# An antibody Fv against a bacterial monooxygenase, swap by swap

The target is the antibiotic biosynthesis monooxygenase of Plesiomonas shigelloides.

Target sequence: MQDIYIATFIFQKKEYDGEFYALDDKIADYAKQSEGYLGDESYENPQTGQLINLYYWQGKQGMEDVIHNKLHGEAKSKQARWLNGYQVTISKLEAAYNDGVLPHPLAHIKPR

Starting Fv, with VH and VL each numbered sequentially: VH: QVQLQESGPGLVAPSQSLSITCTVSGFPLRKYYMNWVRQPPGKGLEWLGMIQNVGYIFYNSALKSRLSISKDNSKSQVFLKMNSLHTDDTARYYCARTSLSNFGYWGQGTTLTVSS VL: DIVLTQSPASLSASVGETVTITCRASGNIEFRLAWYQQKQGKSPQLLVYSALALADGVPSRFSGSGSGTQYSLKINSLQPEDFGSYYCQHNLNYPLTFGGGTKLEIK

Modelled complex:
């Protein structure tokens, strides 16, 4: 069984416009079609406006395809227009636990 | 090719319940958000609710007490149930898949008439 | 809930004219606005998303504009196939809501 990979994107808002949201929408649609895609979550910090997106894959090929597409589609000069910073972390899942109450992107995957 | 098709009872008496099924093909249901929207005859569109890819459900607040949305990923089906029907619930009912964070793909809709 | 107010409710125009439909939101929706076209007896079709971007296959005579609480859909050089109803919709937060619609009729 292939490992589960997680990409976490944190964006510190400078100024978002329609072009930003359109690009983000296209990348999200691309991710849903990628190999091994399991799900995603999106959160926003209401005090700072930081957008936090987490994407989950079984195997890493689909994740790598999405990361390359997202980075290329957000040409470095355009990122400075929208963001006062960003962070991307790539993780391999070690364990997942739940009590069955919350919907979870990995709910259909055997734990641990 | 993406396809969505609604099926429902057509005619239902007041105070009864509605059950409509949206059957999808051409994409894996588990990966996408699915919405229900209705349109009374000669009137505008009203969003009823949505079920997210992982199963969170959001409802139109005005109708929340009467609505239930669920899905079966293995059968590629999304379900809408509505209780305590009024004649005002007469409408064409659509399911729609989210694309570009909006309703990118729509079914043809199915007409519900609530009448004695 | 965010209320979207479309104007005009109906509009008559001739082929070749340019028309503009407006959508006003009860609060700032940060470009999170879509436009749909619905022809008589058909399902709605997405035209514009994120206020400004055309959906795939939509002719370039359609354009979206606006920011904050004020948004517009413009149709340049109106064609016979453009007659029908138009709806704005926001996706800032839940519930998702539609504008009341604009019926575009041939003059």
């Amino acid at each position: 069984m292939q490992d589960i990979y997680i990409a976490t994107f944190i964006f510190q808002k400078k100024e978002y416009d329609g072009e930003f949201y359109a690009l983000d929408d296209k990348i999200a649609d691309y991710a849903k079609q990628s190999e091994g895609y399991l799900g995603d979550e999106s959160y926003e910090n209401p005090q700072t406006g930081q957008l936090i997106n987490l994407y989950y894959w079984q195997g890493k090929q689909g994740m790598e395809d999405v990361i390359h597409n997202k980075l290329h589609g957000e040409a470095k000069s355009k990122q400075a227009r929208w963001l006062n910073g960003y962070q991307v972390t790539i993780s391999k899942l070690e364990a997942a636990y739940n009590d069955g109450v919350l919907p979870h992107p990995l709910a259909h995957i055997k734990p641990r | 090719q993406v396809q969505l098709q609604e099926s429902g009872p057509g005619l239902v008496a007041p105070s009864q319940s509605l059950s409509i099924t949206c059957t999808v093909s051409g994409f894996p249901l588990r990966k996408y958000y699915m919405n229900w929207v209705r349109q009374p005859p000669g009137k505008g569109l009203e969003w009823l609710g949505m079920i997210q890819n992982v199963g969170y459900i959001f409802y139109n607040s005005a109708l929340k007490s009467r609505l239930s949305i669920s899905k079966d990923n293995s059968k590629s089906q999304v379900f809408l149930k509505m209780n305590s029907l009024h004649t005002d619930d007469t409408a064409r009912y659509y399911c729609a898949r989210t694309s570009l964070s909006n309703f990118g793909y729509w079914g043809q809709g199915t007409t519900l008439t609530v009448s004695s | 809930d965010i209320v979207l107010t479309q104007s005009p409710a109906s509009l008559s125009a001739s082929v070749g004219e340019t028309v503009t439909i407006t959508c006003r939101a009860s609060g700032n929706i940060e470009f999170r606005l879509a436009w749909y076209q619905q022809k008589q007896g058909k399902s709605p079709q997405l035209l514009v998303y994120s206020a400004l971007a055309l959906a795939d296959g939509v002719p370039s005579r359609f354009s979206g504009s606006g920011s904050g609480t004020q948004y517009s859909l413009k149709i340049n050089s109106l064609q016979p196939e453009d007659f029908g109803s138009y709806y704005c919709q926001h996706n800032l937060n839940y519930p998702l809501t539609f504008g009341g619609g604009t019926k575009l009729e041939i003059k």

Every structure and every effect on binding described here is predicted by computation, not measured.

## The VL loops and CDR-H3

Trial 1. VL Ala53, in CDR-L2, only grazes target Ala22. What happens when A53G removes its methyl group?

Prediction: The swap is tolerated, with predicted binding about unchanged. Glycine still grazes target Ala22, although VL Ser50 loses its hydrogen bond to that residue's backbone. The methyl group seems to contribute little. The starting design remains the parent, the best design so far, on which each trial builds.

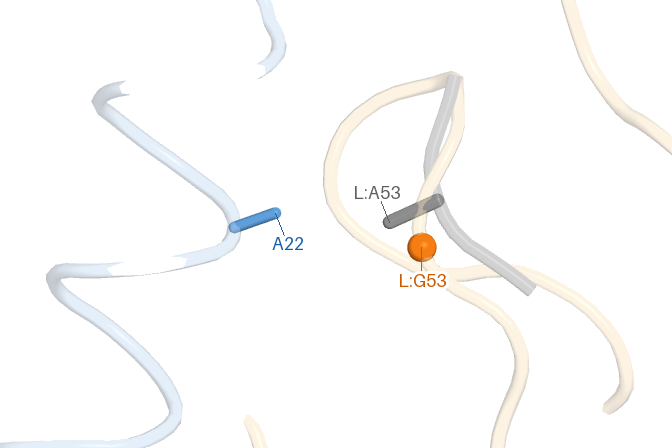
VL A53G beside target Ala22, with the old side chain gray, the new one orange and target residues blue. In every panel, a dashed line is a polar contact in that particular model; the description keeps to bonds found in a majority of the models.

Trial 2. VL Phe31, in CDR-L1, rests against target Asp17 and Gly18. What follows from F31L, which keeps the position hydrophobic but removes the ring?

Prediction: Computed affinity is far lower, and the parent stays. No reliable bound arrangement emerges, so there are no new contacts to inspect. Glycine leaves the target's backbone exposed, and a flat ring probably covers it better than a branched side chain.

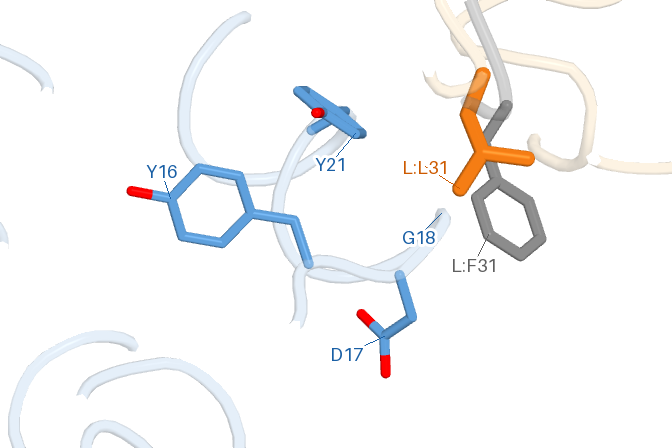
VL F31L with target Tyr16, Asp17, Gly18 and Tyr21.

Trial 3. VH Ser99, in CDR-H3, hydrogen-bonds to target Asp29. How does an amide compare with the hydroxyl in S99N?

Prediction: The swap is computed to be unfavorable and is dropped. The Fv cannot be placed with confidence. Asparagine can also donate a hydrogen bond, but it may be too long for the spacing here.

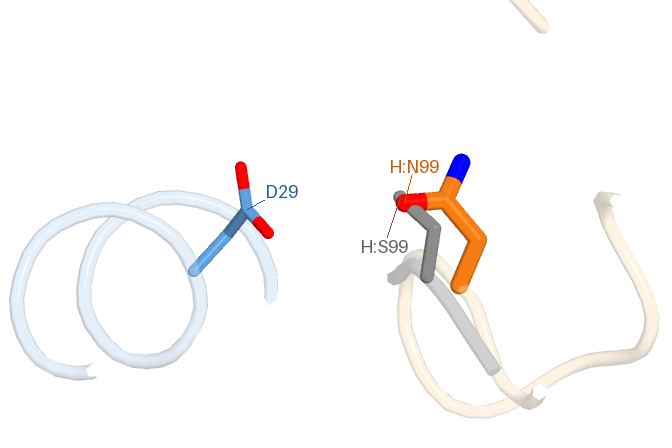
VH S99N with target Asp29.

Trial 4. VL Arg32, in CDR-L1, lies against target Tyr21. What does R32I do by offering that ring a purely hydrophobic neighbor?

Prediction: This variant is expected to bind much more weakly and is set aside. Its bound position is uncertain. Arginine's long chain and flat guanidinium group can lie along an aromatic ring, and isoleucine plausibly lacks the reach.

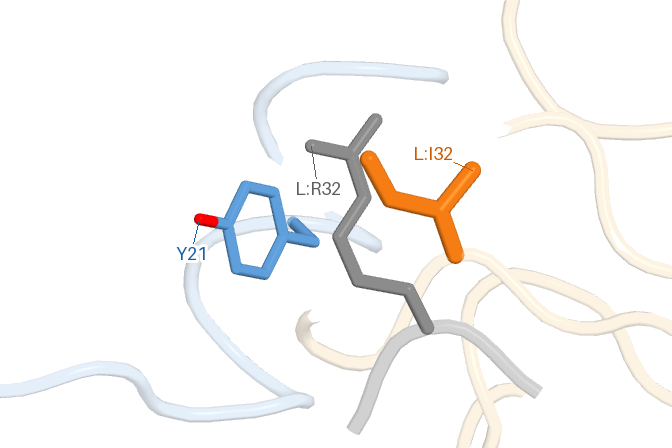
VL R32I with target Tyr21.

## CDR-H1 and the region around CDR-L2

Trial 5. VH Lys31, in CDR-H1, hydrogen-bonds to the backbone of target Lys32 and leans on target Tyr37. Does K31R matter, given that the charge stays the same?

Prediction: The swap is predicted to be advantageous and enters the parent. Arginine keeps both contacts and adds a hydrogen bond to the backbone of target Ser34. Its broad array of donors probably lets it bridge carbonyls that lysine cannot reach together.

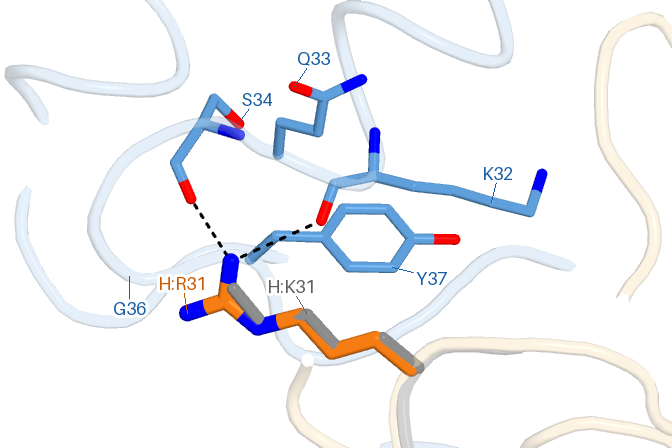
VH K31R with target Lys32, Ser34 and Tyr37.

Trial 6. VL Tyr49, a framework residue beside CDR-L2, sits against target Ala22 and Asp25. How does the design respond to Y49I?

Prediction: Modelled binding is sharply reduced, so tyrosine stays. No convincing complex forms. The ring likely covers the shallow helix surface around the small alanine in a way the shorter isoleucine cannot.

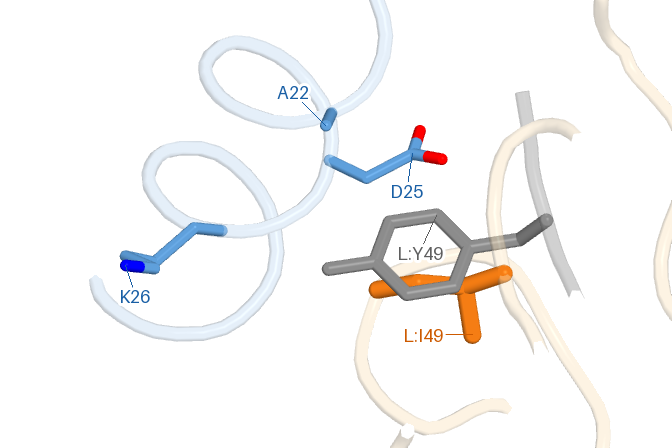
VL Y49I with target Ala22, Asp25 and Lys26.

Trial 7. VL Ser50, in CDR-L2, nestles against target Tyr21 and Ala22, hydrogen-bonding to their backbones and to target Asp25. What comes of S50T, which keeps the hydroxyl and adds a methyl group?

Prediction: The swap is computed to be strongly unfavorable and is not kept. The variant has no dependable placement. Serine sits so close to the helix that an extra methyl may clash or turn the hydroxyl away from its partners.

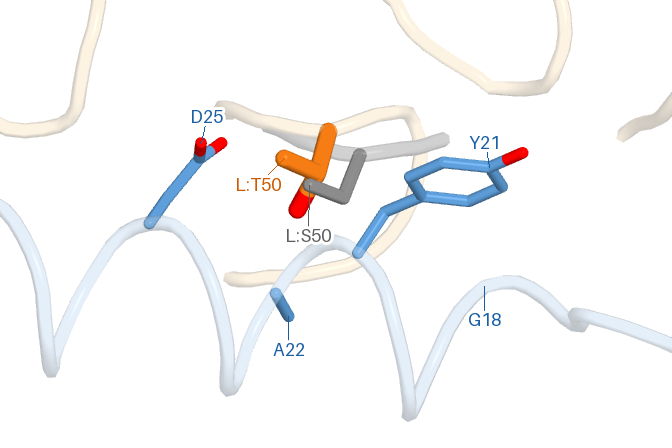
VL S50T with target Gly18, Tyr21, Ala22 and Asp25.

Trial 8. VL Leu52, also in CDR-L2, covers target Gly18. What is the effect of moving the side chain's branch point with L52I?

Prediction: The variant is expected to bind more tightly and becomes the parent. Isoleucine covers the same glycine, so the contacts do not explain the gain. A closer fit is one possibility.

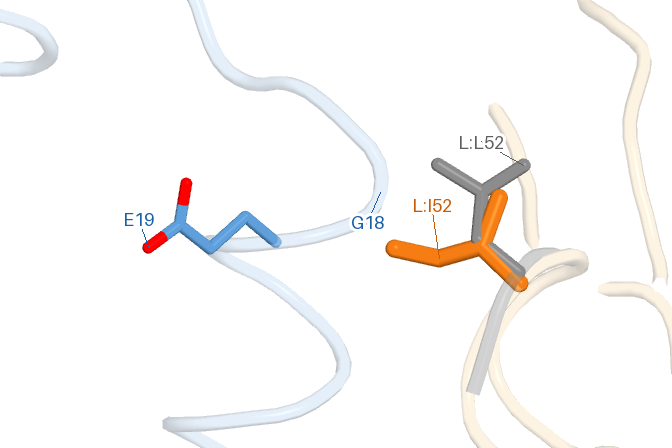
VL L52I with target Gly18 and Glu19.

Trial 9. VH Tyr56, in CDR-H2, rests on target Pro103, VL Tyr49 on target Ala22 and Asp25, and VL Ile52 on target Gly18. What if all three shrink, through VH Y56S, VL Y49S and VL I52A?

Prediction: Computed affinity is much lower, and the parent stands. No trustworthy pose is found. Lost packing surface is the likely cause, in keeping with trial 6, but each swap's share is unknown.

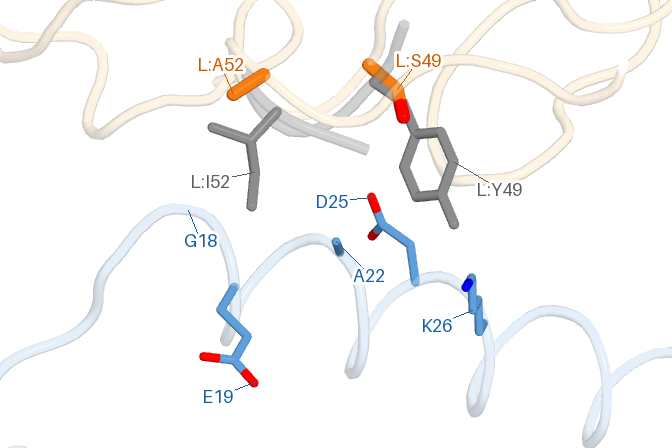
VL Y49S and VL I52A with target Gly18, Ala22 and Asp25.

## CDR-L1 and the VH loops

Trial 10. In CDR-L1, VL Glu30 brushes target Tyr21, and VL Phe31 lies across target Asp17, Gly18 and Tyr21. VL Ala55, in CDR-L2, makes no lasting target contact. What do E30D, F31Y and A55V do together?

Prediction: Modelled binding is improved, and all three swaps join the parent. VL Asp30 forms a salt bridge with target Lys13 and both hydrogen-bonds to and packs against target Tyr21. VL Tyr31 keeps the ring's contacts, VL Val55 still has no steady partner, and VL Ser50 loses its bond to the backbone of target Tyr21. The shorter acid may position its carboxylate better, though the trial does not isolate it.

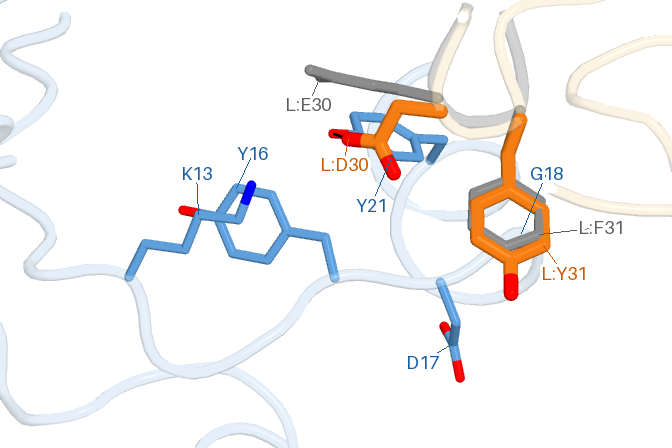
VL F31Y and VL E30D with target Lys13, Asp17, Gly18 and Tyr21.

Trial 11. VH Arg31 holds target Lys32, Ser34 and Tyr37; VH Ser101, in CDR-H3, hydrogen-bonds to target Asp25; and VL Asp30 engages target Lys13 and Tyr21. How does the combination of VH R31K, VH S101H and VL D30G fare?

Prediction: It is predicted to be severely damaging and is discarded. Histidine keeps the bond to target Asp25 and packs against it, but lysine only skims its partners, and glycine retains just a faint touch on target Tyr21. Those weakened contacts are plausible causes, although histidine cannot be cleared.

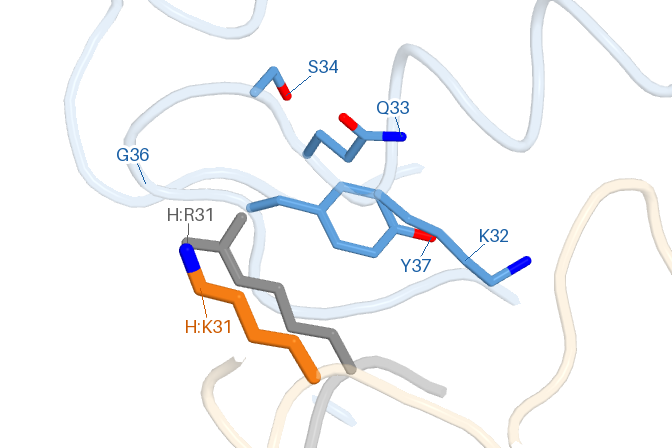
VH R31K with target Lys32, Ser34 and Tyr37.

Trial 12. VH Tyr32, in CDR-H1, presses against target Lys32. What changes when Y32F removes its hydroxyl?

Prediction: Computed binding is essentially unchanged, and the parent keeps tyrosine. Phenylalanine meets the same lysine, suggesting that the ring supplies the useful contact.

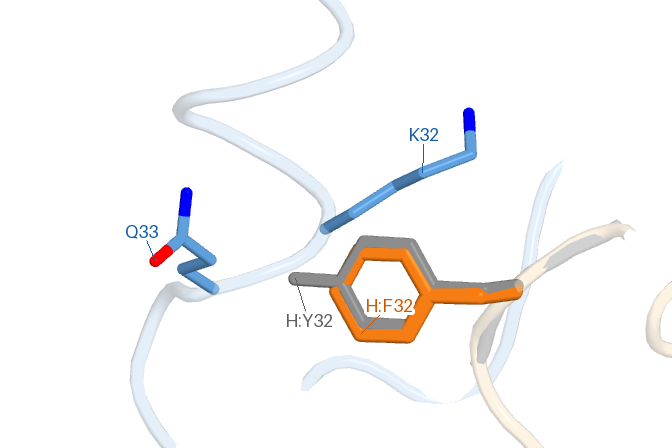
VH Y32F with target Lys32 and Gln33.

Trial 13. VH Leu100, in CDR-H3, lies along target Asp25, Lys26 and Asp29, and its backbone hydrogen-bonds to that last residue. VH Ser101 bonds to target Asp25, and VH Arg31 to the backbone of target Lys32 and Ser34. What results from VH R31K, L100Y and S101N?

Prediction: The variant is expected to bind far more weakly, so none of these swaps is kept. Tyrosine preserves the backbone bond but packs only against target Lys26. Asparagine and lysine make merely glancing contacts, and VL Asp30 loses its hydrogen bond to target Tyr21. The loosening appears widespread and cannot be assigned to one swap.

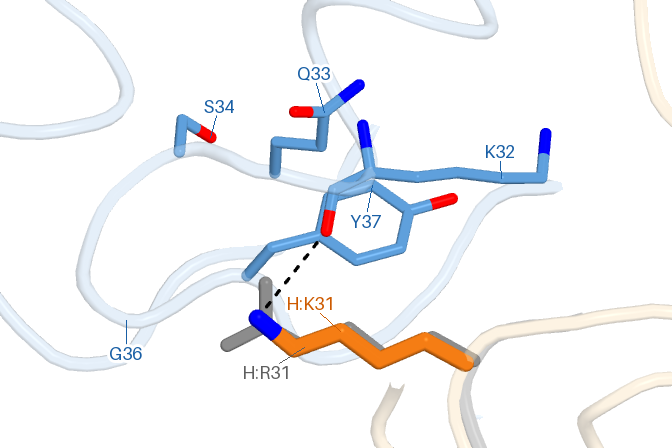
VH R31K with target Lys32, Gln33, Ser34, Gly36 and Tyr37.

Trial 14. VH Gly55, in CDR-H2, just reaches target Pro103. What happens when G55F puts a ring there?

Prediction: The swap is computed to be highly unfavorable, and glycine stays. Phenylalanine packs against target Ala107 and His108 and makes a backbone-to-backbone hydrogen bond with target His104, while VL Ser50 regains its bond to the backbone of target Tyr21. However, VH Arg31 trades its backbone partner, target Lys32, for Gln33 and leaves target Tyr37, and VH Val54 comes off target Pro103. The ring seems to shift the Fv, costing more than the new contacts repay.

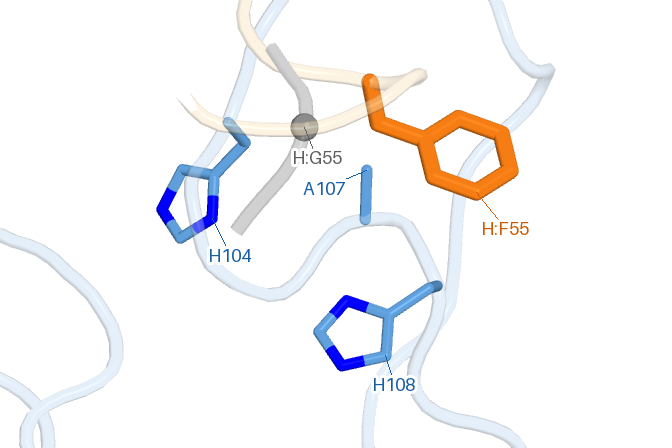
VH G55F with target His104, Ala107 and His108, the old binder laid onto the new pose.

## Aromatic residues across the interface

Trial 15. VL Tyr31 spans target Asp17, Gly18 and Tyr21. What does Y31K do by replacing the ring with a positive charge near that aspartate?

Prediction: Expected affinity is far lower, and the parent is retained. The complex is too uncertain to show any salt bridge. Together with trial 2, this suggests that the site needs a flat aromatic face, which neither leucine nor lysine supplies.

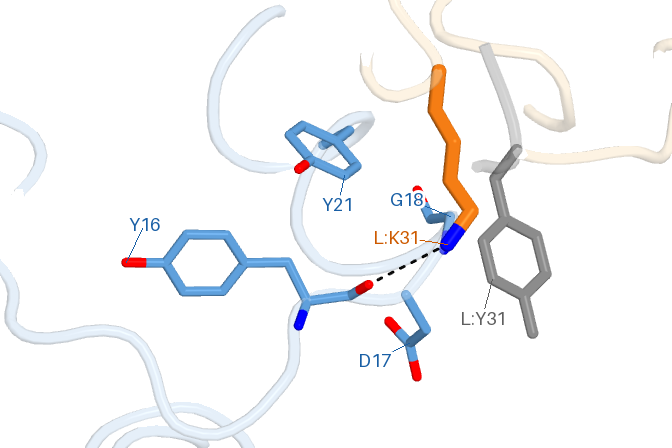
VL Y31K with target Tyr16, Asp17, Gly18 and Tyr21.

Trial 16. VH Ser101 bonds to target Asp25, VL Tyr31 covers target Asp17, Gly18 and Tyr21, and VL Tyr49 meets target Ala22 and Asp25. Where do VH S101E, VL Y31Q and VL Y49F take the design?

Prediction: Modelled binding is greatly reduced, and the set is dropped. No well-defined pose emerges. Glutamate may repel target Asp25, and glutamine removes a ring that earlier trials favor. Whether VL Y49F alone would be tolerated remains open.

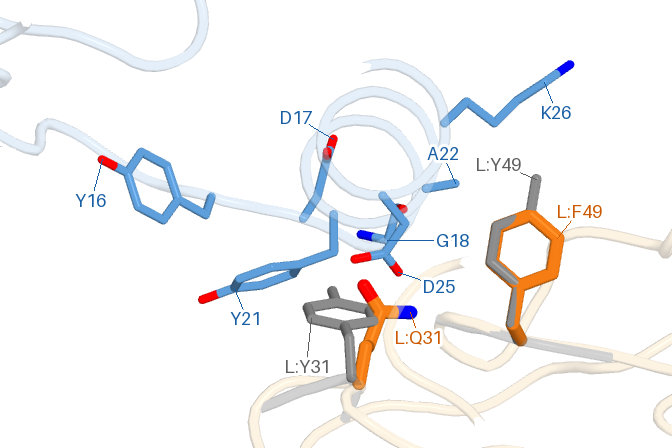
VL Y49F and VL Y31Q with target Asp17, Gly18, Tyr21, Ala22 and Asp25, the variant laid onto the earlier design's pose.

Trial 17. VH Tyr32 leans on target Lys32, while neighboring VH Tyr33 and VL Leu92, in CDR-L3, have no persistent target contact. What is the combined effect of VH Y32F, VH Y33D and VL L92Y?

Prediction: The set is predicted to be advantageous and is carried forward. Phenylalanine keeps the contact with the lysine, and neither of the other new residues steadily touches the target, so the contacts offer no explanation. Since Y32F alone is about neutral, the gain probably involves one or both of the other swaps, perhaps through loop shape or overall charge.

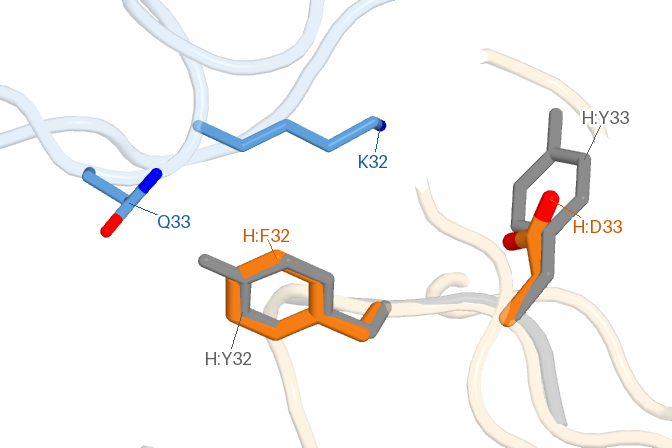
VH Y32F and VH Y33D with target Lys32 and Gln33.

## The whole interface

The best design is that of trial 17, which is predicted to bind far more tightly than the start. It carries VH K31R, Y32F and Y33D, with VL E30D, F31Y, L52I, A55V and L92Y.

Final sequence: VH: QVQLQESGPGLVAPSQSLSITCTVSGFPLRRFDMNWVRQPPGKGLEWLGMIQNVGYIFYNSALKSRLSISKDNSKSQVFLKMNSLHTDDTARYYCARTSLSNFGYWGQGTTLTVSS VL: DIVLTQSPASLSASVGETVTITCRASGNIDYRLAWYQQKQGKSPQLLVYSAIALVDGVPSRFSGSGSGTQYSLKINSLQPEDFGSYYCQHNYNYPLTFGGGTKLEIK

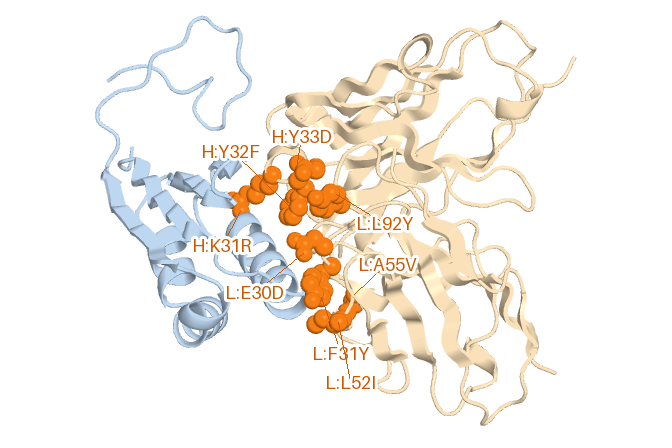
The final complex, with the target pale blue, the binder pale orange and the side chains that differ from the start as orange spheres.

What does this target want from a binder? Along its surface from Asp17 to Lys26, the predictions favor broad side chains around a small polar one: an aromatic ring at VL 31, arginine at VL 32, tyrosine at VL 49 and isoleucine at VL 52, with VL Ser50 tucked against the helix. Aspartate at VL 30 appears to suit target Tyr21, though its salt bridge to target Lys13 is not seen in the final model.

Target Asp25 and Asp29 seem best served by small hydrogen-bond donors, VH Ser101 and Ser99, with VH Leu100 packing between them. Beyond the helix, the predictions favor arginine at VH 31 for the target's exposed backbone, and accept either tyrosine or phenylalanine at VH 32. VH Val54 and Tyr56 cover the target loop around Pro103, with glycine favored over phenylalanine between them.

The predictions argue against removing the rings at VL 31 and 49, trading VL Arg32 for a short hydrophobic residue, or adding bulk at VL 50, VH 55 or VH 99. At the contact surface they favor modest changes of reach and shape that leave the main existing contacts in place.